# Mutational analysis of a minibinder against a Brevibacterium DUF664 protein

The target is a DUF664 domain-containing protein from Brevibacterium.

Target sequence: MSTLTLGGIIKHLSLVEYSWFLEDILGEDLPEPFATIDWRADPDWDFHSAADDSLQDLLDLHETACAAARRVLDGVDDLDQELVRRRHGHVHNVRWVLIHMIEEYARHAGHADLIRESIDGSVGD

Starting minibinder: GDDEDEEEDEEDEEAVEELFKELVDEADITVEEVLNNDEAFKKFVLYILEKLMEDKDFVEGMARLAQYFRRFLERYS

Here is the predicted structure of the unmutated complex.
Amino acid sequence: MSTLTLGGIIKHLSLVEYSWFLEDILGEDLPEPFATIDWRADPDWDFHSAADDSLQDLLDLHETACAAARRVLDGVDDLDQELVRRRHGHVHNVRWVLIHMIEEYARHAGHADLIRESIDGSVGD
Amino acid sequence: GDDEDEEEDEEDEEAVEELFKELVDEADITVEEVLNNDEAFKKFVLYILEKLMEDKDFVEGMARLAQYFRRFLERYS
């Protein structure tokens, strides 16, 4: 519970945007701050590290990640094309990824609502 | 009973379909475009993601809509 914060959710969604669009659709490596992280040592590094970031920096990161993902998506001519990378042996296409993004955002939007109620106006603090 | 369970499932599916049609209309696209045009599908998904960040009352509806849409697309793709 101490790792579930609004900032952590925002950082995680930024990773999700980069991971599906840059890594899996385009085949590129993750950019900073995610580029050199040992995910085996800390699978929740995005949530844990968000405590050291200002909320504005995390919002800017998310906007940047979304812009990068949108540029990748704009370059996809056929949503039924397969991903360059596979996850756990599954064959997915870009259309699947778009639907998955809805599920990911819906899951975390519920968590964000609970956090906002408990923080009670501590935006930017 | 069984009839009530089937009726509730049918009502849930009807509610999801109405939500789908409402969102498609709000995004200024048509159901036929979403199902047959990749650019319209992109626009639709991006609209839904924006709604999820703005309107918590639709969170459960959107999760169910995503599951519904995935099954539909897998069946016809």

Every structure and binding outcome described here is predicted by computation rather than measured.

## 1. Position 69

The first variant changes F to I at position 69, in binder helix 4, where phenylalanine rests against target I99. The predicted gain is large, and this becomes the working design. Isoleucine keeps that contact, while binder L73 loses it. The smaller, branched side chain may fit better, although the contacts hardly explain so large an effect.

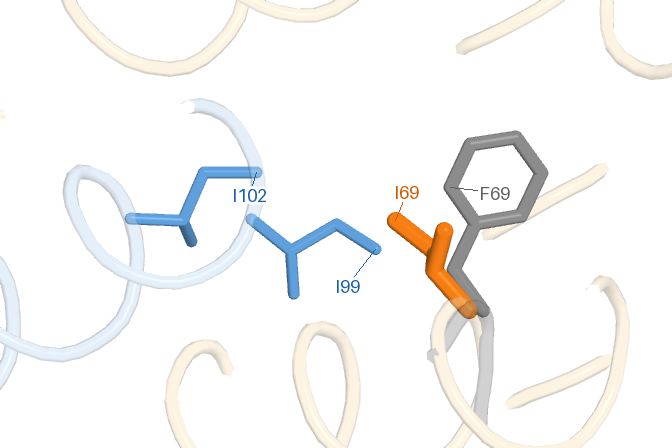
F to I at position 69 near target I99 and I102, with the old side chain gray, the new one orange and target residues blue. Throughout, dashed lines are the polar contacts of just the one model drawn; the text follows the consensus of the predictions, so the two can differ.

## 2. Position 70

Binder R70, in helix 4, packs against target I99 and forms a salt bridge with target E103. Changing R to K at position 70 sharply reduces predicted binding, so arginine stays. Lysine preserves the salt bridge but loses I99, suggesting that positive charge alone is insufficient.

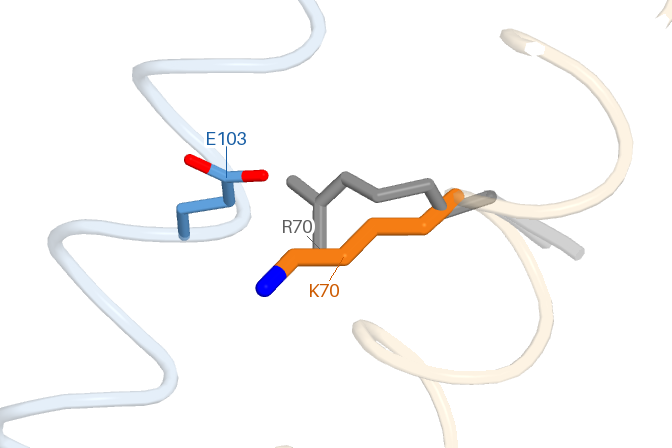
R to K at position 70 beside target E103, with the old binder superimposed on the new pose.

## 3. Positions 55 and 56

This variant combines D to W at position 55, a loop residue without a stable target contact, and K to R at position 56, which grazes target D113 and E117 from helix 4. It underperforms in silico and is discarded. The pose shifts: tryptophan meets target I9, I10, L13, A109 and A112, and arginine hydrogen-bonds to target H62. Binder V59 and A66 lose their former partners, which may outweigh the new contacts.

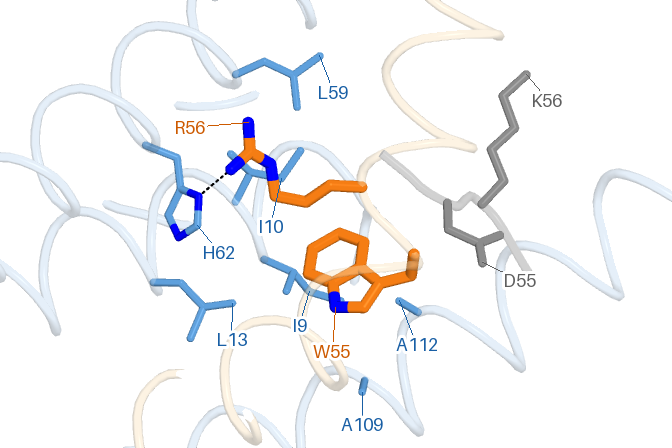
D to W at position 55 and K to R at position 56 near target I9, I10, L13 and H62, with the old binder superimposed on the new pose.

## 4. Positions 55 and 66

D to K at position 55, in the loop, accompanies A to K at position 66, where alanine in helix 4 lies against target I102 and E103. The pair ranks far worse and is dropped. No reliable binding arrangement emerges. Lysine may be too long for position 66, but neither mutation is tested alone.

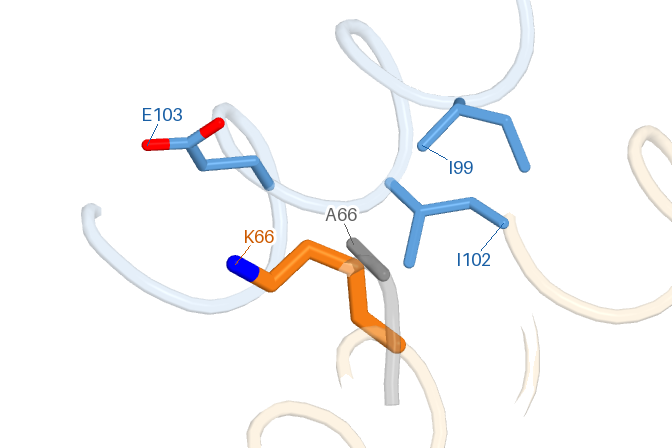
A to K at position 66, with target I99, I102 and E103.

## 5. Positions 52 and 63

The mutations are L to I at position 52, in helix 3, and A to M at position 63, in helix 4. The leucine only brushes target I102, Y105 and A106, and the alanine only brushes A106. Predicted binding is improved, and both enter the working design. Isoleucine settles against Y105, and methionine reaches target E103 and A106. Firmer packing at either position could be responsible.

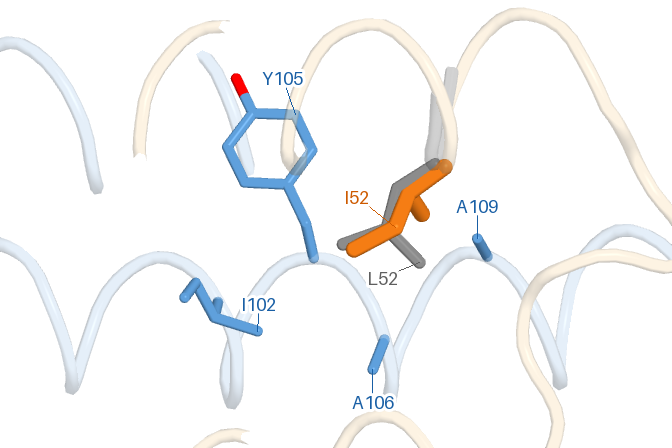
L to I at position 52, with target I102, Y105, A106 and A109.

## 6. Position 41

Binder F41, in helix 3, nestles among target L79, R95, L98 and I99. Changing F to Y at position 41 is predicted to be severely damaging, and phenylalanine is retained. The variant cannot be placed on the target with confidence. This largely nonpolar site probably lacks room or a hydrogen-bond partner for the added hydroxyl.

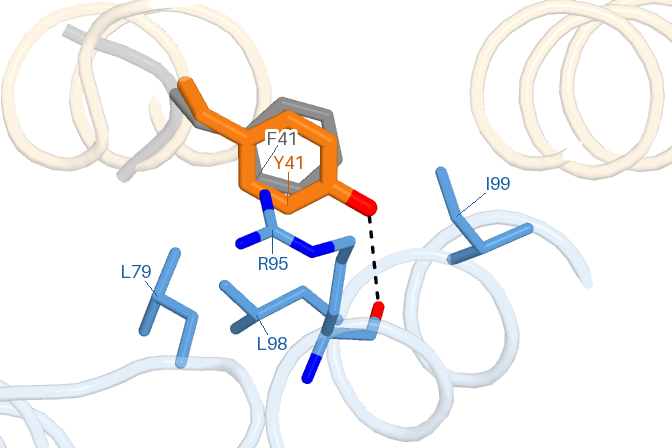
F to Y at position 41, with target L79, R95, L98 and I99.

## 7. Positions 63 and 70

Two mutations in helix 4 come together: M to Y at position 63, which contacts target E103 and A106, and R to V at position 70, which contacts target I99 and E103. The variant ranks worse and is set aside. Tyrosine loses A106, while valine packs against target W96 and I99 but cannot form a salt bridge. Either loss could contribute.

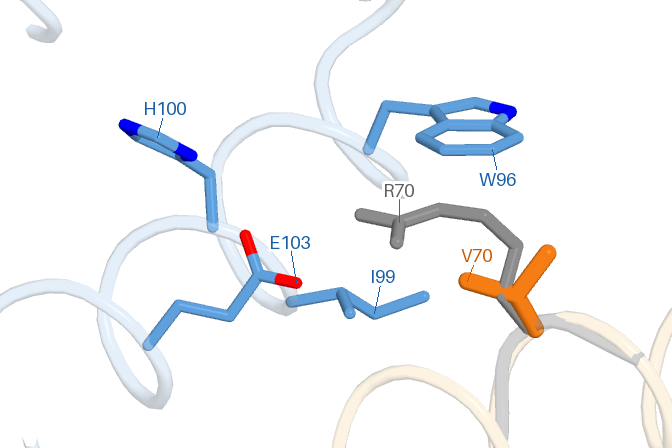
R to V at position 70, with target W96, I99, H100 and E103.

## 8. Position 66

A to Q at position 66 lengthens the side chain facing target I102 and E103. The result is a predicted loss, so alanine remains. Glutamine keeps both contacts, but the salt bridge from binder R70 to target E103 disappears. As suspected for lysine, a long side chain may crowd this site.

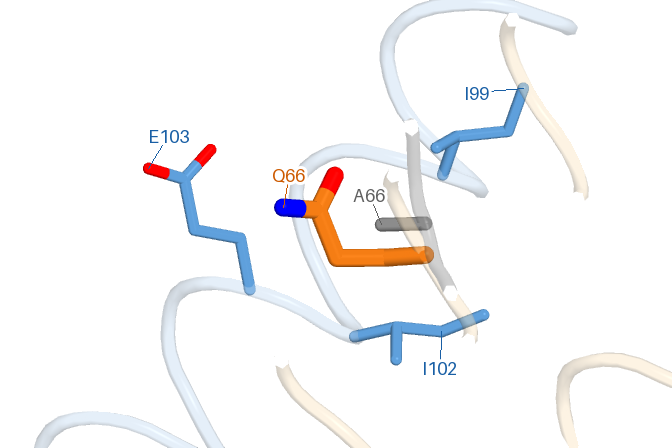
A to Q at position 66, with target I99, I102 and E103.

## 9. Positions 56 and 74

K to P at position 56 replaces a lysine near the like-charged target R116, and E to A at position 74 alters a helix 4 residue with no lasting target contact. The combination is predicted to be advantageous and becomes the working design. Proline lightly touches target D113 and R116, A74 makes no stable contact, and binder R70 gains target W96. Relief of repulsion is plausible, and proline often suits the start of a helix, but the mutations' contributions cannot be separated.

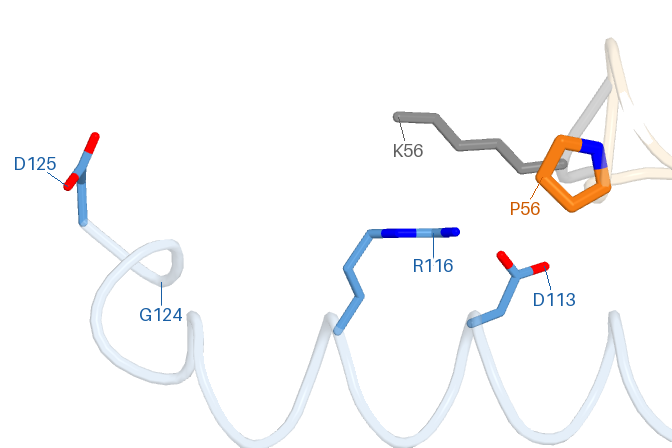
K to P at position 56, with target D113, R116, G124 and D125.

## 10. Positions 12 and 52

This variant pairs D to E at position 12, a helix 1 residue without a steady target partner, with I to A at position 52, which rests on target Y105. It outperforms the working design in silico and replaces it. E12 makes no stable contact, and alanine still touches Y105. Binder M62 now packs against target I102, Y105 and A106, while binder D57 is no longer near the like-charged target D113. The smaller residue at 52 may let the helices settle, though its effect is not isolated.

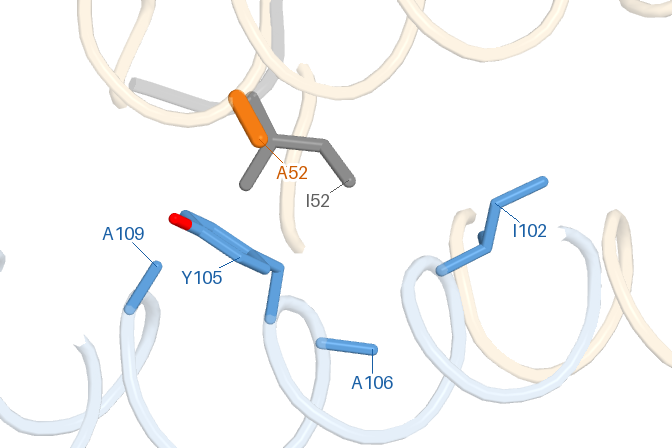
I to A at position 52, with target I102, Y105, A106 and A109.

## 11. Positions 48 and 62

I to L at position 48, in helix 3 against target I102, is combined with M to A at position 62, in helix 4 against target I102, Y105 and A106. Predicted binding is essentially unchanged, and neither is adopted. Leucine keeps I102, whereas alanine retains only A106. Binder M63 gains target R107, perhaps offsetting some of the lost packing.

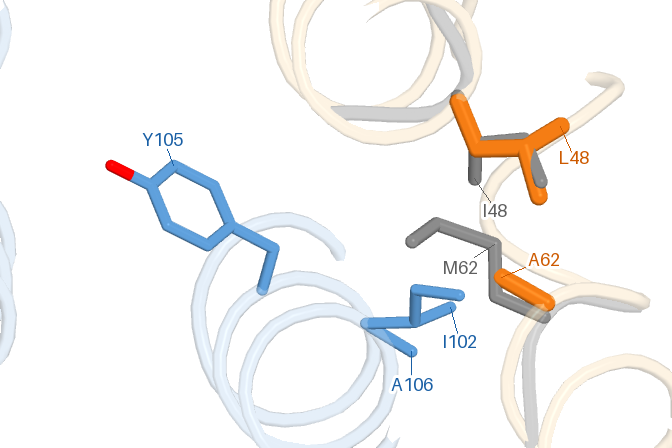
I to L at position 48 and M to A at position 62, with target I102, Y105 and A106.

## 12. Positions 41 and 62

F to M at position 41 removes the ring among target L79, R95, L98 and I99, while M to F at position 62 introduces one beside target I102, Y105 and A106. The pair ranks worse and is not kept. Methionine loses R95 and L98, and phenylalanine touches only A106. Since the preceding variant tolerates similar losses at 62, position 41 is the likelier cause, though this remains an inference.

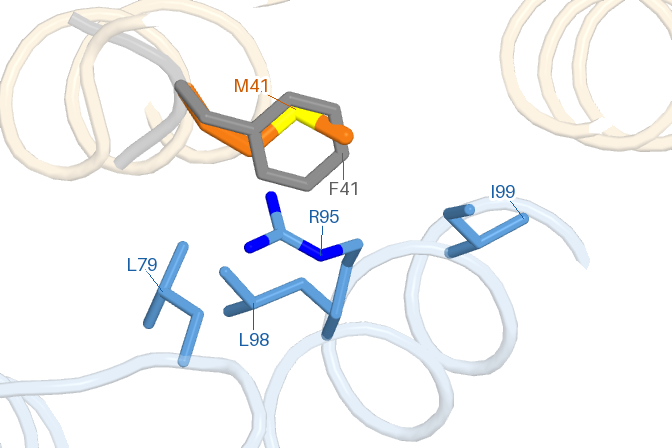
F to M at position 41, with target L79, R95, L98 and I99.

## 13. Position 53

M to A at position 53 shortens a helix 3 side chain lying against target H62 and Y105. The mutation is predicted to be tolerated, without benefit, so methionine stays. Alanine has no persistent target contact, which suggests that this packing contributes little.

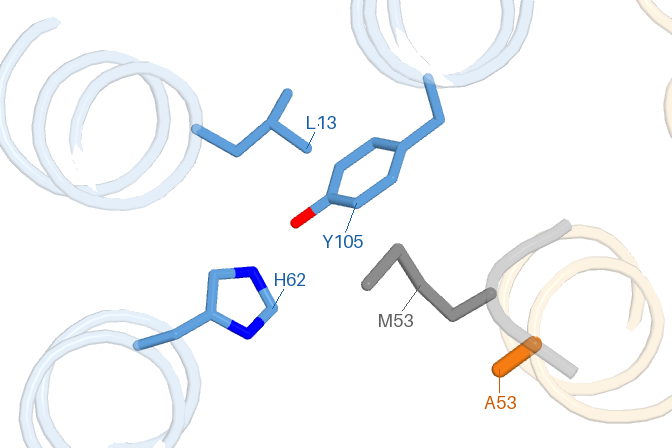
M to A at position 53, with target L13, H62 and Y105.

## 14. Position 66

A to D at position 66 puts an acid where alanine meets target I102 and E103. The variant ranks about level with the working design, which is retained. Aspartate keeps both contacts despite sharing the charge of E103. Binder M63 and R70 lose their interactions with E103, while binder L65 gains I102. Length may therefore matter more than charge here, and the broken salt bridge alone seems insufficient to explain the glutamine result.

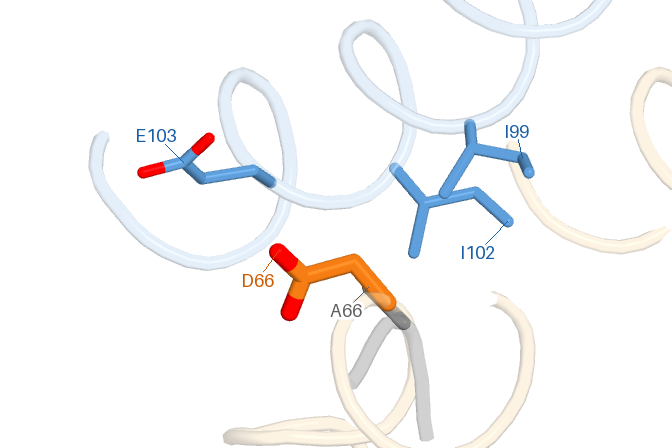
A to D at position 66, with target I99, I102 and E103.

## 15. Position 49

Binder L49, in helix 3, contacts target M101, I102 and Y105. With L to R at position 49, predicted binding is reduced, and leucine is kept. Arginine retains Y105, reaches target C66 and forms a salt bridge with target E17, but loses M101 and I102 and approaches the positive target R70. The ion pair apparently cannot repay the lost hydrophobic packing and added repulsion.

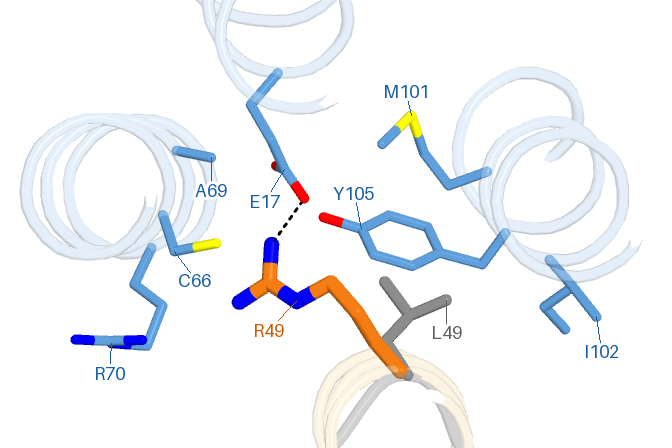
L to R at position 49, with target E17, C66, R70, M101, I102 and Y105.

## 16. Position 73

L to D at position 73 replaces a helix 4 leucine that leans on target R95. This underperforms in silico and is rejected. Aspartate forms a salt bridge with R95, but nonpolar contact with the arginine side chain appears more valuable. Aspartate is also a poorer helix former.

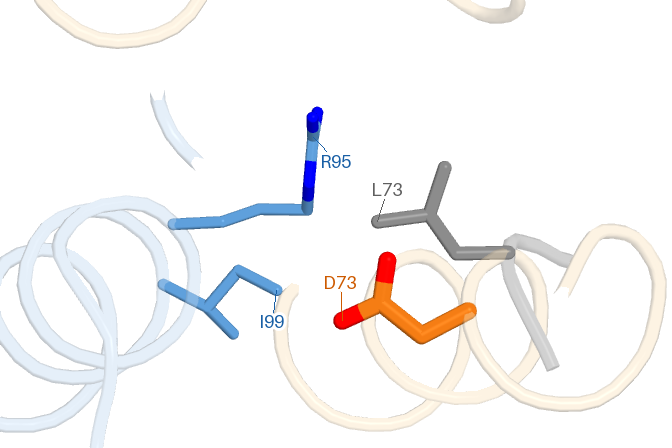
L to D at position 73, with target R95 and I99.

## 17. Positions 48 and 66

I to V at position 48 and A to G at position 66 shrink side chains that both touch target I102, with the alanine also meeting target E103. The predicted loss is large, and the working design stands. Valine keeps I102, but glycine only skims target I99, I102 and E103, and binder V59 loses target A106. Looser packing or glycine's destabilization of the helix could be responsible, although valine may share the blame.

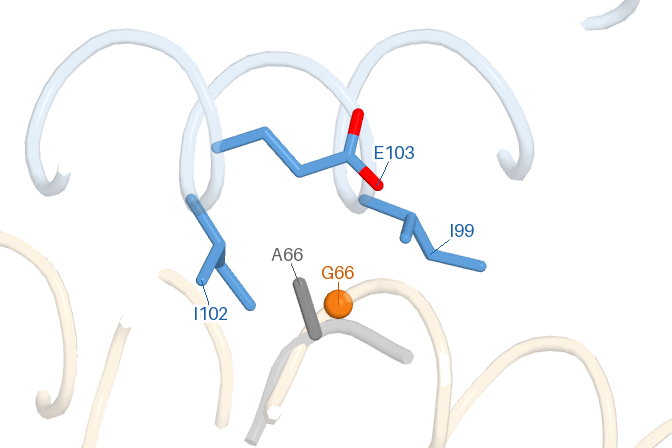
A to G at position 66, with target I99, I102 and E103.

## 18. The resulting design and the target's preferences

The best design is variant 10, which ranks far better than the start and has a confidently predicted interface. It carries D to E at position 12, L to A at position 52, K to P at position 56, A to M at position 63, F to I at position 69 and E to A at position 74.

Final sequence: GDDEDEEEDEEEEEAVEELFKELVDEADITVEEVLNNDEAFKKFVLYILEKAMEDPDFVEGMMRLAQYIRRFLARYS

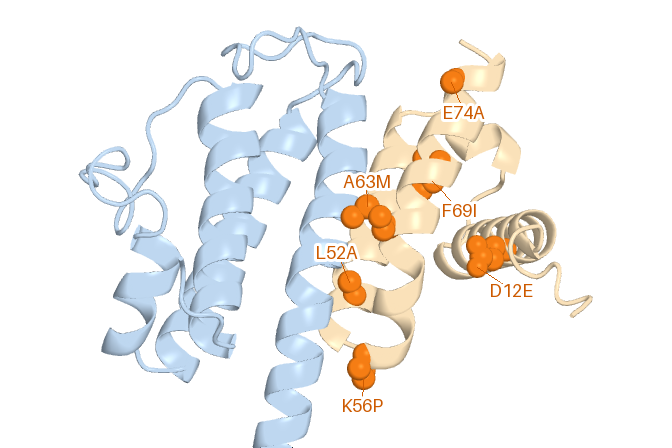
The final complex, with the target pale blue, the binder pale orange and side chains that differ from the start as orange spheres.

The predictions favor hydrophobic packing of binder helices 3 and 4 along the target helix bearing R95, L98, I99, I102, Y105 and A106. On the binder, they favor phenylalanine at 41, isoleucine at 69, leucine at 49 and 73, a short side chain at 66, and arginine at 70, which offers both packing and charge. A52, P56 and M63 belong to favorable combinations, while M53 appears dispensable. Binder D38 forms a salt bridge with target R95 and, like binder K42, hydrogen-bonds to the target backbone, but neither is tested by mutation.

The predictions argue against a hydroxyl at binder position 41, lysine at 70, long side chains and possibly glycine at 66, and exchanging nonpolar packing for a salt bridge at 49 or 73.